# A nanobody against a rhodanese domain-containing protein from Acuticoccus sediminis

Target sequence: MTRQVFRHIDVADALTLLDSPGIRVFDIRDKGSYDKRHVDGARHLTILDFETVIKTTARDTVVLVYCYHGFASQEYAAAFCDFGFQTVYSLDGGFEAWAQAVDQPPVRGDAGWLARGQRGAAPRHAAAG

Starting nanobody: DVQLVESGGGSVQAGGSLRLSCAASGKTSSIKEMGWFRQAPGKEREGVAAGDTGSGSTYYADSVKGRFTVSLDNAENTVYLQMNSLKPEDTALYYCAALVFGRSARGGRSVIFYWGQGTQVTVSS

Folding the sequences together gives this model.
Amino acid sequence: MTRQVFRHIDVADALTLLDSPGIRVFDIRDKGSYDKRHVDGARHLTILDFETVIKTTARDTVVLVYCYHGFASQEYAAAFCDFGFQTVYSLDGGFEAWAQAVDQPPVRGDAGWLARGQRGAAPRHAAAG
Amino acid sequence: DVQLVESGGGSVQAGGSLRLSCAASGKTSSIKEMGWFRQAPGKEREGVAAGDTGSGSTYYADSVKGRFTVSLDNAENTVYLQMNSLKPEDTALYYCAALVFGRSARGGRSVIFYWGQGTQVTVSS
């Protein structure tokens, strides 16, 4: 059985990924933080439901996992891959980076302003790397 | 490795209360969450209540909200389940579980579950 390796994804690319049909987004932060604010459509993932999620989710489902800052989510992303999930992402910068980008969208649409919340994956992906 | 030992099970009349404990030993510093599952005869194991060892946040299955309270004592690596207003449908074998960050069989980082042996709770009408 060939092991898949989870992928890192930054917020700019993740905002596009969230439009994918059938995507499953999991928030592994504490319940209070999840209840206060979370990525739209994210499900809080805890010890109580992890096994059920693994058993009931198709292996070709695109999975995005995030935590506060993008470190603990890598452990969960690796676990999904070990169970045979084919496309799994961990969000770099976690919820904090996502919230910052969503709350401060690009001030202008022209190509000369890349202060925050940039559009286009390729130039930003290479610069962020 | 983590070892979990439950205690506190028993028989009680409907409306009564019981308190379960689960003590963890071994490599307990890696435990992220601890909690309780249960399995009634002929049913699948289901999550009941759990807590995050770092933040202290708690979470519950809908069927037990308002009746059960989970608490953690991080200094003693122990999780408790206070069960009030017990109903016959709460009758089950109750398992303690710990979720740990560790290494998978393939050598990468992963999430690992450890389970206790279970303690029986019986609620009669």

The site combines a target loop carrying Thr46, Ile47 and Leu48 with helical surfaces bearing Phe50, Glu51 and the stretch from Ala72 to Asp82. The nanobody's Glu33, in CDR1, hydrogen-bonds to the backbone of target Ile47. Its framework lays Phe37 against target Ile47 and Leu48 and pairs Arg45 with target Glu51. CDR2 lies near target Lys31, while CDR3 covers the helix around target Glu75 and Tyr76.

All structures and effects described here come from computation, and none has been measured. Numbering is sequential along each chain, without an antibody scheme. Each round edits the baseline, the best design up to that point.

## The Ile47 loop and its neighboring helices

Round 1 is Ala50Ile/Ala97Val/Gly108Ala. In the nanobody, Ala50 of CDR2 rests on target Leu48, Ala97 of CDR3 grazes target Ile47, and Gly108 has no lasting contact. The combination is predicted to destabilize the complex severely, leaving no reliable pose. Branched side chains may crowd the target loop, or CDR3 may need the glycine's flexibility, but the three effects cannot be separated.

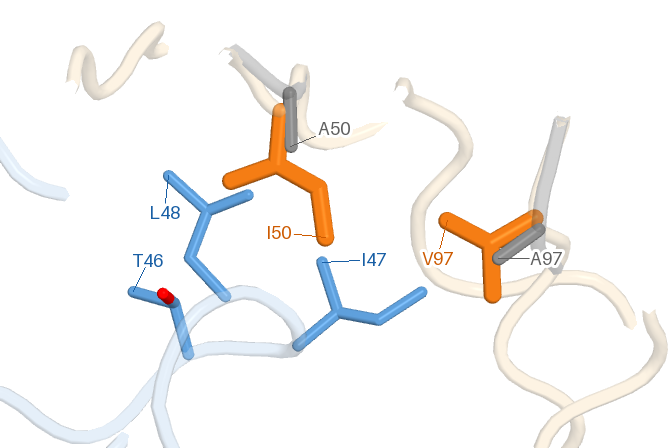
Ala50Ile and Ala97Val overlaid on the baseline pose near target Thr46, Ile47 and Leu48, with old side chains in gray, new ones in orange and target residues in blue. In every panel, a dashed line is a polar contact in that particular model; the text goes by what most predictions agree on, which may be fewer bonds.

Round 2 tries Glu33Ser/Thr58Asp/Val111Trp. Besides its backbone hydrogen bond, Glu33 packs against target Thr46 and Ile47. Thr58 in CDR2 brushes target Lys31, and Val111 in CDR3 sits on target Glu75, Tyr76 and Ala79. A large destabilization is predicted, and the nanobody cannot be placed with confidence. Serine is probably too short to keep the hydrogen bond, and tryptophan may overfill the valine's space.

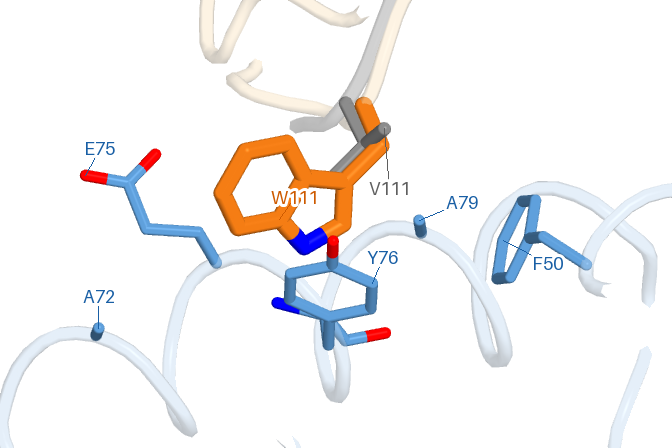
Val111Trp overlaid on the baseline pose, with target Phe50, Ala72, Glu75, Tyr76 and Ala79.

Round 3 makes the single edit Phe113Tyr, on a CDR3 ring that lies against target Ile47 and Phe50. This is predicted to destabilize the complex greatly, and no dependable pose emerges. Only a hydroxyl has been added, so this hydrophobic corner probably lacks either room or a partner for it.

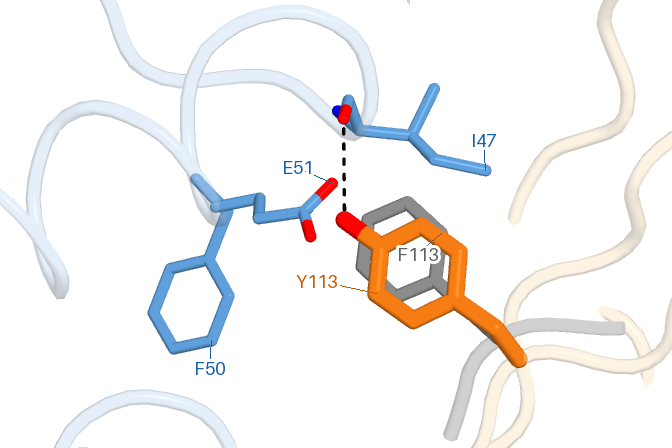
Phe113Tyr beside target Ile47, Phe50 and Glu51.

## CDR3 along the Glu75 helix

In round 4, Ser110Asn enlarges a CDR3 residue that skims target Glu75, Ala78, Ala79 and Asp82. The complex is predicted to be much less stable, with an uncertain arrangement. The serine's contacts are light, but it may lie too close to the helix for an amide to fit.

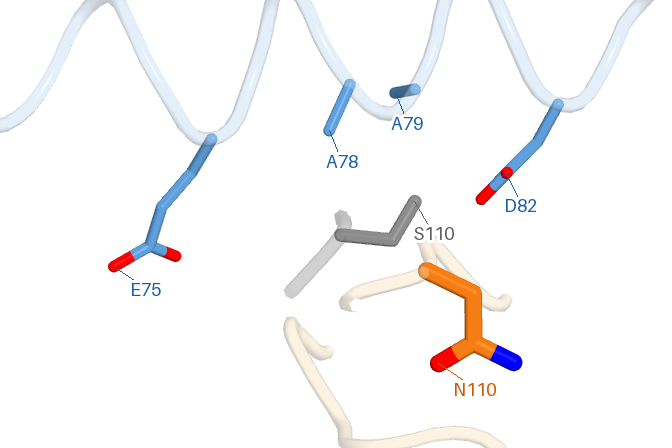
Ser110Asn with target Glu75, Ala78, Ala79 and Asp82.

Round 5, Phe101Tyr, adds a hydroxyl to the CDR3 ring covering target Ala72, Glu75 and Tyr76. It is predicted to stabilize the complex substantially and becomes the baseline. The tyrosine stays on target Glu75 and Tyr76, though its contact with Ala72 drops out in this model. Nanobody Leu99 now reaches target Phe50, while nanobody Phe113 leaves target Ile47. No new hydrogen bond appears, so the gain may come from a resettling of CDR3.

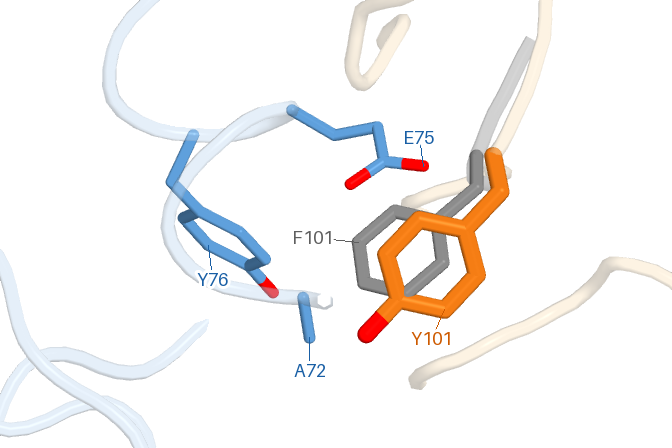
Phe101Tyr against target Ala72, Glu75 and Tyr76.

## The Asp30 and Asp82 edges

Round 6 is Ser55Ala, at a CDR2 position that only just reaches target Asp30. The edit is predicted to destabilize the complex sharply, and the pose is no longer trustworthy. The hydroxyl may suit the nearby carboxylate or support the loop, although so faint a contact hardly explains the size of the loss.

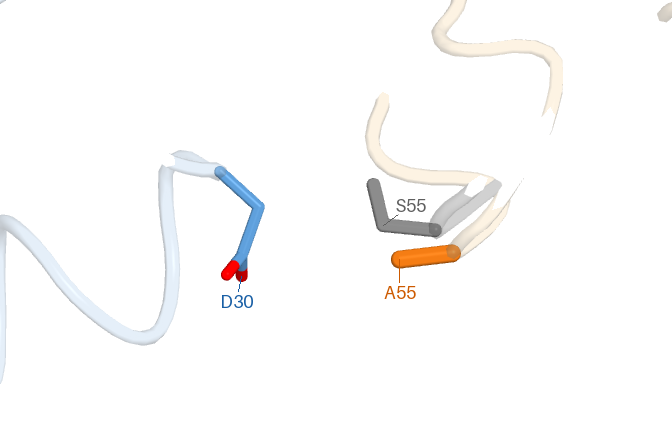
Ser55Ala overlaid on the baseline pose near target Asp30.

Round 7 combines Ser55Tyr/Ser110Ala/Phe113Leu. Ser55 grazes target Asp30, Ser110 now hydrogen-bonds to target Asp82, and Phe113 leans on target Phe50. Predicted stability falls steeply, with no credible pose. Alanine cannot make the bond to Asp82 and tyrosine is far bulkier than serine, but no single edit can be blamed.

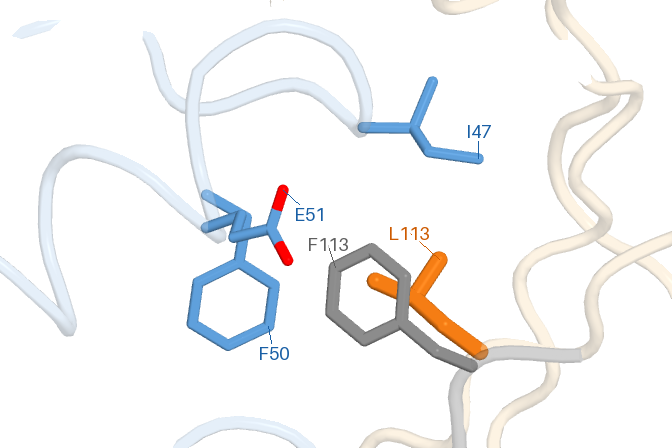
Phe113Leu overlaid on the baseline pose, with target Ile47, Phe50 and Glu51.

Round 8 brings Tyr59Asp/Leu99Ser/Arg106Lys. Tyr59 of CDR2 spreads over target Lys31, His44 and Thr46. In CDR3, Leu99 touches target Ile47, Phe50 and Tyr76, and Arg106 lies against target Arg3. The set is predicted to destabilize the complex. The new aspartate contacts target Leu48 and comes close to the like-charged target Asp49. The serine keeps only Ile47, and the lysine remains near the positive Arg3. Nanobody Phe113 regains target Ile47, but lost packing and charge repulsion probably outweigh that.

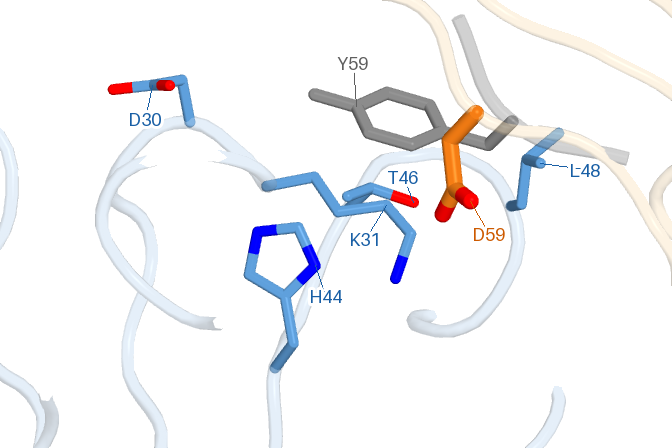
Tyr59Asp among target Asp30, Lys31, His44, Thr46 and Leu48.

In round 9 the edit is Ser104Glu, at a CDR3 residue in light contact with target Asp82. The prediction is a heavy loss of stability and an unresolved pose. Repulsion between the two carboxylates is the likely cause.

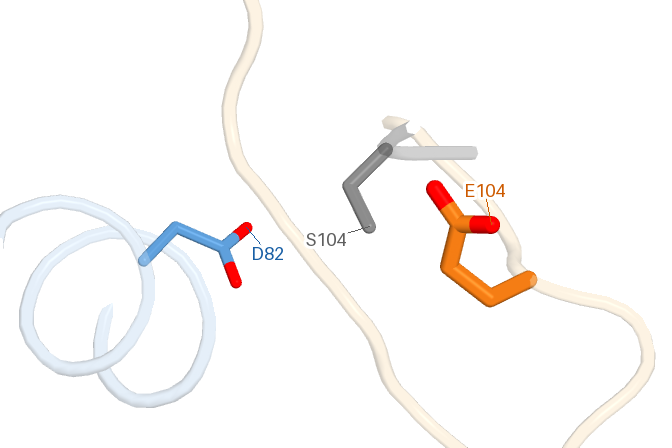
Ser104Glu overlaid on the baseline pose near target Asp82.

## The patch around Ile47, Phe50 and Tyr76

Round 10 takes Phe113Leu alone, replacing the ring that rests on target Phe50. It is predicted to stabilize the complex and joins Tyr101 in the baseline. The leucine packs against target Ile47 and Glu51, suggesting that a smaller nonpolar side chain settles here more easily. It also suggests that the trouble in round 7 came from the edits at nanobody positions 55 and 110.

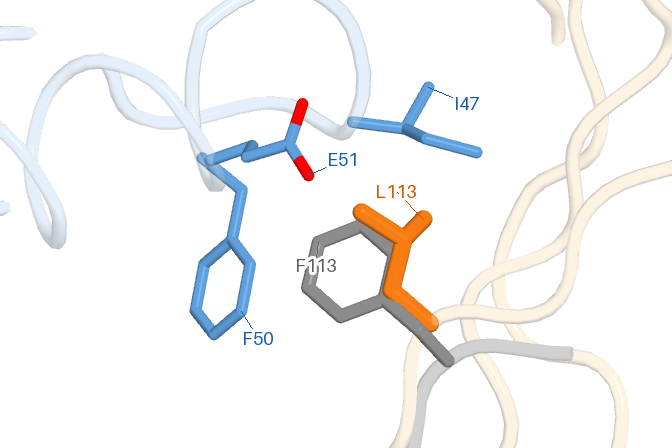
Phe113Leu with target Ile47, Phe50 and Glu51.

Round 11, Met34Leu, changes a CDR1 residue that brushes target Ile47. Predicted stability is essentially unchanged, so the methionine stays. The leucine makes no persistent target contact, while nanobody Lys32 gains a hydrogen bond to the backbone of target Ile28. Position 34 seems to contribute little directly.

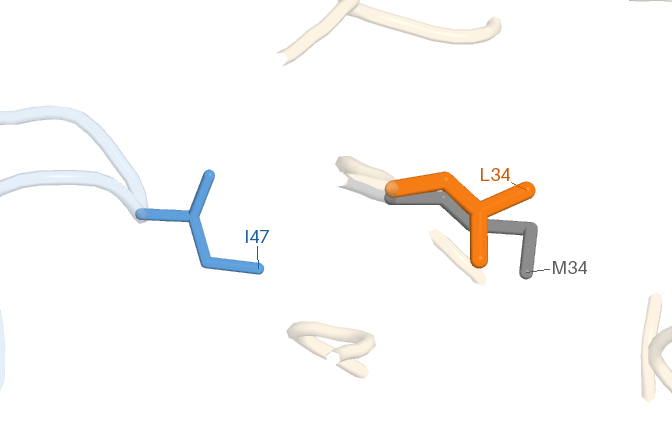
Met34Leu near target Ile47.

Round 12 is Gly35Pro/Tyr59Gln/Arg106Lys. Gly35 in CDR1 lies just within reach of target Ile47, Tyr59 covers target Lys31, His44 and Thr46, and Arg106 meets target Arg3 despite their shared charge. Together the edits are predicted to destabilize the complex drastically, with no convincing placement. Proline could distort the strand beneath the interface, and glutamine gives up the tyrosine's flat packing surface.

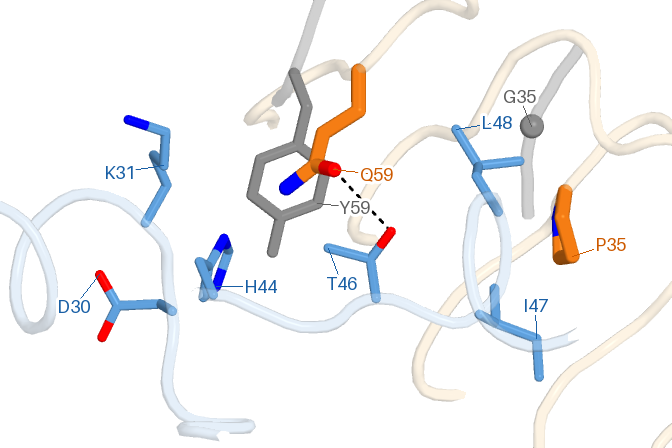
Tyr59Gln and Gly35Pro with target Asp30, Lys31, His44, Thr46, Ile47 and Leu48.

Round 13 alters CDR3 with Leu99Ile/Tyr101Thr/Arg106Gly. Leu99 bridges target Ile47, Phe50 and Tyr76, Tyr101 covers target Ala72, Glu75 and Tyr76 in the current baseline, and Arg106 touches target Arg3. The modelled complex is far less stable and has no reliable pose. Any relief from removing the arginine's charge is probably swamped by the lost ring, the altered branching at 99 or a floppier loop.

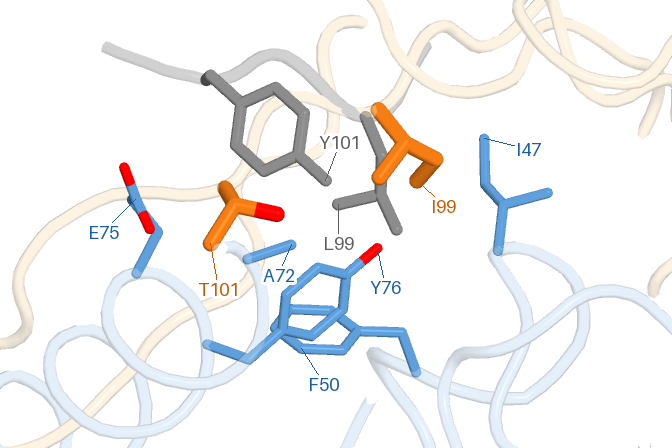
Leu99Ile and Tyr101Thr overlaid on the baseline pose, with target Ile47, Phe50, Ala72, Glu75 and Tyr76.

Round 14, Tyr101Gly, removes just the side chain lying over target Ala72, Glu75 and Tyr76. This is predicted to destabilize the complex profoundly, again without a dependable pose. The ring appears to be a main anchor, though glycine may also loosen the backbone.

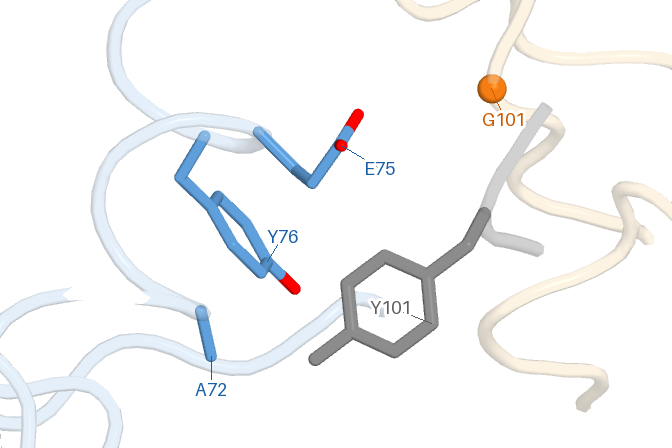
Tyr101Gly beside target Ala72, Glu75 and Tyr76.

Round 15 tries Gly54Ala/Tyr101Phe/Ser104Asn. Gly54 in CDR2 has no regular target contact, Tyr101 sits on the same three helix residues, and Ser104 now hydrogen-bonds to target Asp82. The trio is predicted to stabilize the complex, and all three edits enter the baseline. The phenylalanine keeps the ring's contacts, the asparagine both bonds to and packs against Asp82, and the alanine stays clear of the target. Nanobody Lys32 also gains the backbone hydrogen bond to target Ile28. The extra contact at Asp82 may help, but the credit cannot be divided. Despite round 5, the hydroxyl at 101 appears dispensable in this setting.

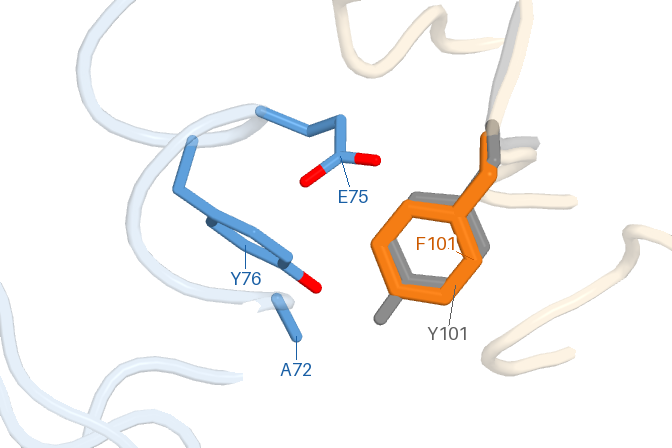
Tyr101Phe against target Ala72, Glu75 and Tyr76.

In round 16, Leu113Val shortens the side chain touching target Ile47 and Glu51. The complex is predicted to be about as stable as before, and leucine is retained. Valine only skims target Phe50 and Glu51, so the benefit in round 10 may owe more to shedding the ring than to leucine's own contacts.

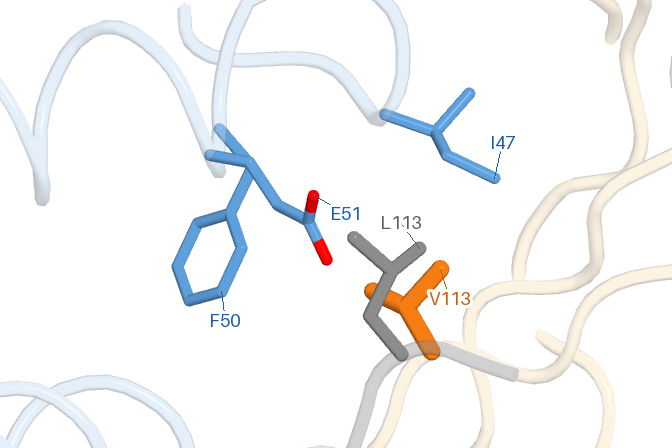
Leu113Val with target Ile47, Phe50 and Glu51.

Round 17 is Ser110His/Val111Glu/Leu113Arg. Ser110 hydrogen-bonds to target Asp82, Val111 now rests on target Phe50 and Tyr76, and Leu113 meets target Ile47 and Glu51. A major destabilization is predicted, with no clear pose. Although arginine might pair with Glu51, the edits put two charges on a largely hydrophobic patch and a bulky ring in the serine's place, any of which could be costly.

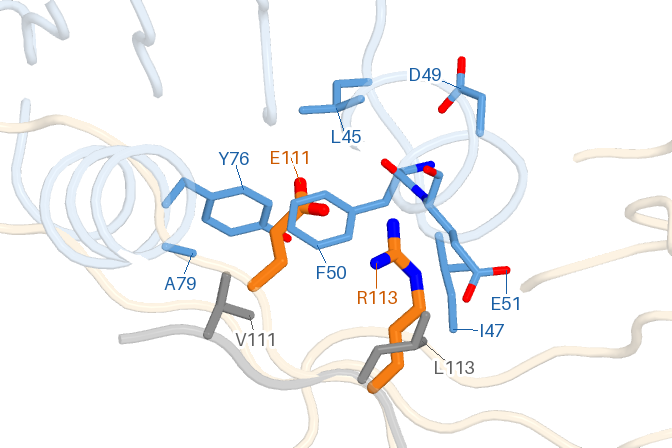
Leu113Arg and Val111Glu overlaid on the baseline pose, with target Leu45, Ile47, Asp49, Phe50, Glu51, Tyr76 and Ala79.

## CDR2 over Leu48

Round 18, Ala50Trp, replaces the methyl group that rests on target Leu48. It is predicted to destabilize the complex strongly. The nanobody shifts, and the tryptophan finds no consistent contact. Nanobody Ser57 loses its hydrogen bond to target Asp30, and nanobody Tyr59 comes off target Thr46 and Leu48. The indole probably cannot fit where the alanine did, so CDR2 is displaced.

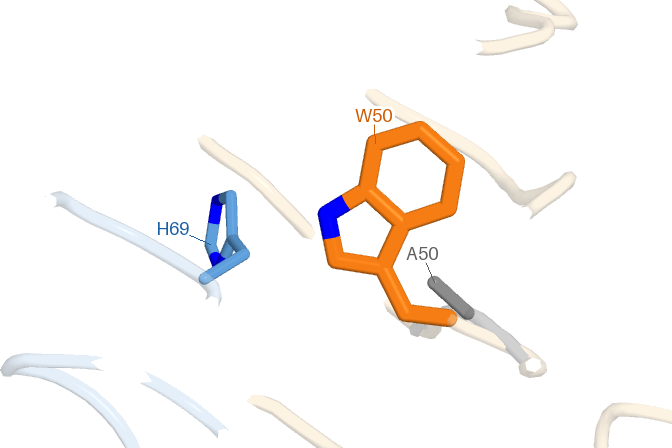
Ala50Trp near target His69, with the baseline nanobody overlaid on the variant's pose.

## What the site asks of a binder

The best design is the one from round 15. It differs from the start by Gly54Ala/Ser104Asn/Phe113Leu, with position 101 back at phenylalanine. Its interface is modelled with confidence, and the complex is predicted to be much more stable than the starting one.

Final nanobody: DVQLVESGGGSVQAGGSLRLSCAASGKTSSIKEMGWFRQAPGKEREGVAAGDTASGSTYYADSVKGRFTVSLDNAENTVYLQMNSLKPEDTALYYCAALVFGRNARGGRSVILYWGQGTQVTVSS

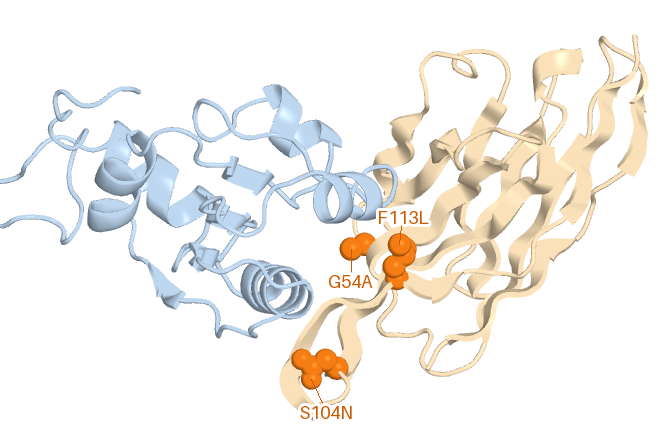
The whole final complex, with the target in pale blue, the nanobody in pale orange and the side chains that differ from the start as orange spheres.

The predictions favor a closely fitted nonpolar center over target Ile47, Leu48, Phe50 and Tyr76. On the nanobody, that means an aromatic ring at 101, leucine or valine at 113 and a small residue at 50. Leu99, Val111 and Tyr59 also look worth keeping, although they are only ever changed alongside other residues.

Around that center, the models favor small, neutral hydrogen-bonding side chains facing the target's aspartates: Ser55 and Ser57 at Asp30, and Asn104 and Ser110 at Asp82. The final design also keeps Glu33 bonded to the backbone of target Ile47, and the salt bridges from Arg45 and Arg109 to target Glu51 and Glu75, though none of these is tested alone.

The predictions argue against bulk at nanobody position 50, tyrosine at 113, loss of the ring at 101, replacement of Ser55 or Ser110, and a negative charge facing target Asp82. With less certainty, they also disfavor an acid near target Asp49 and charged side chains on the hydrophobic patch.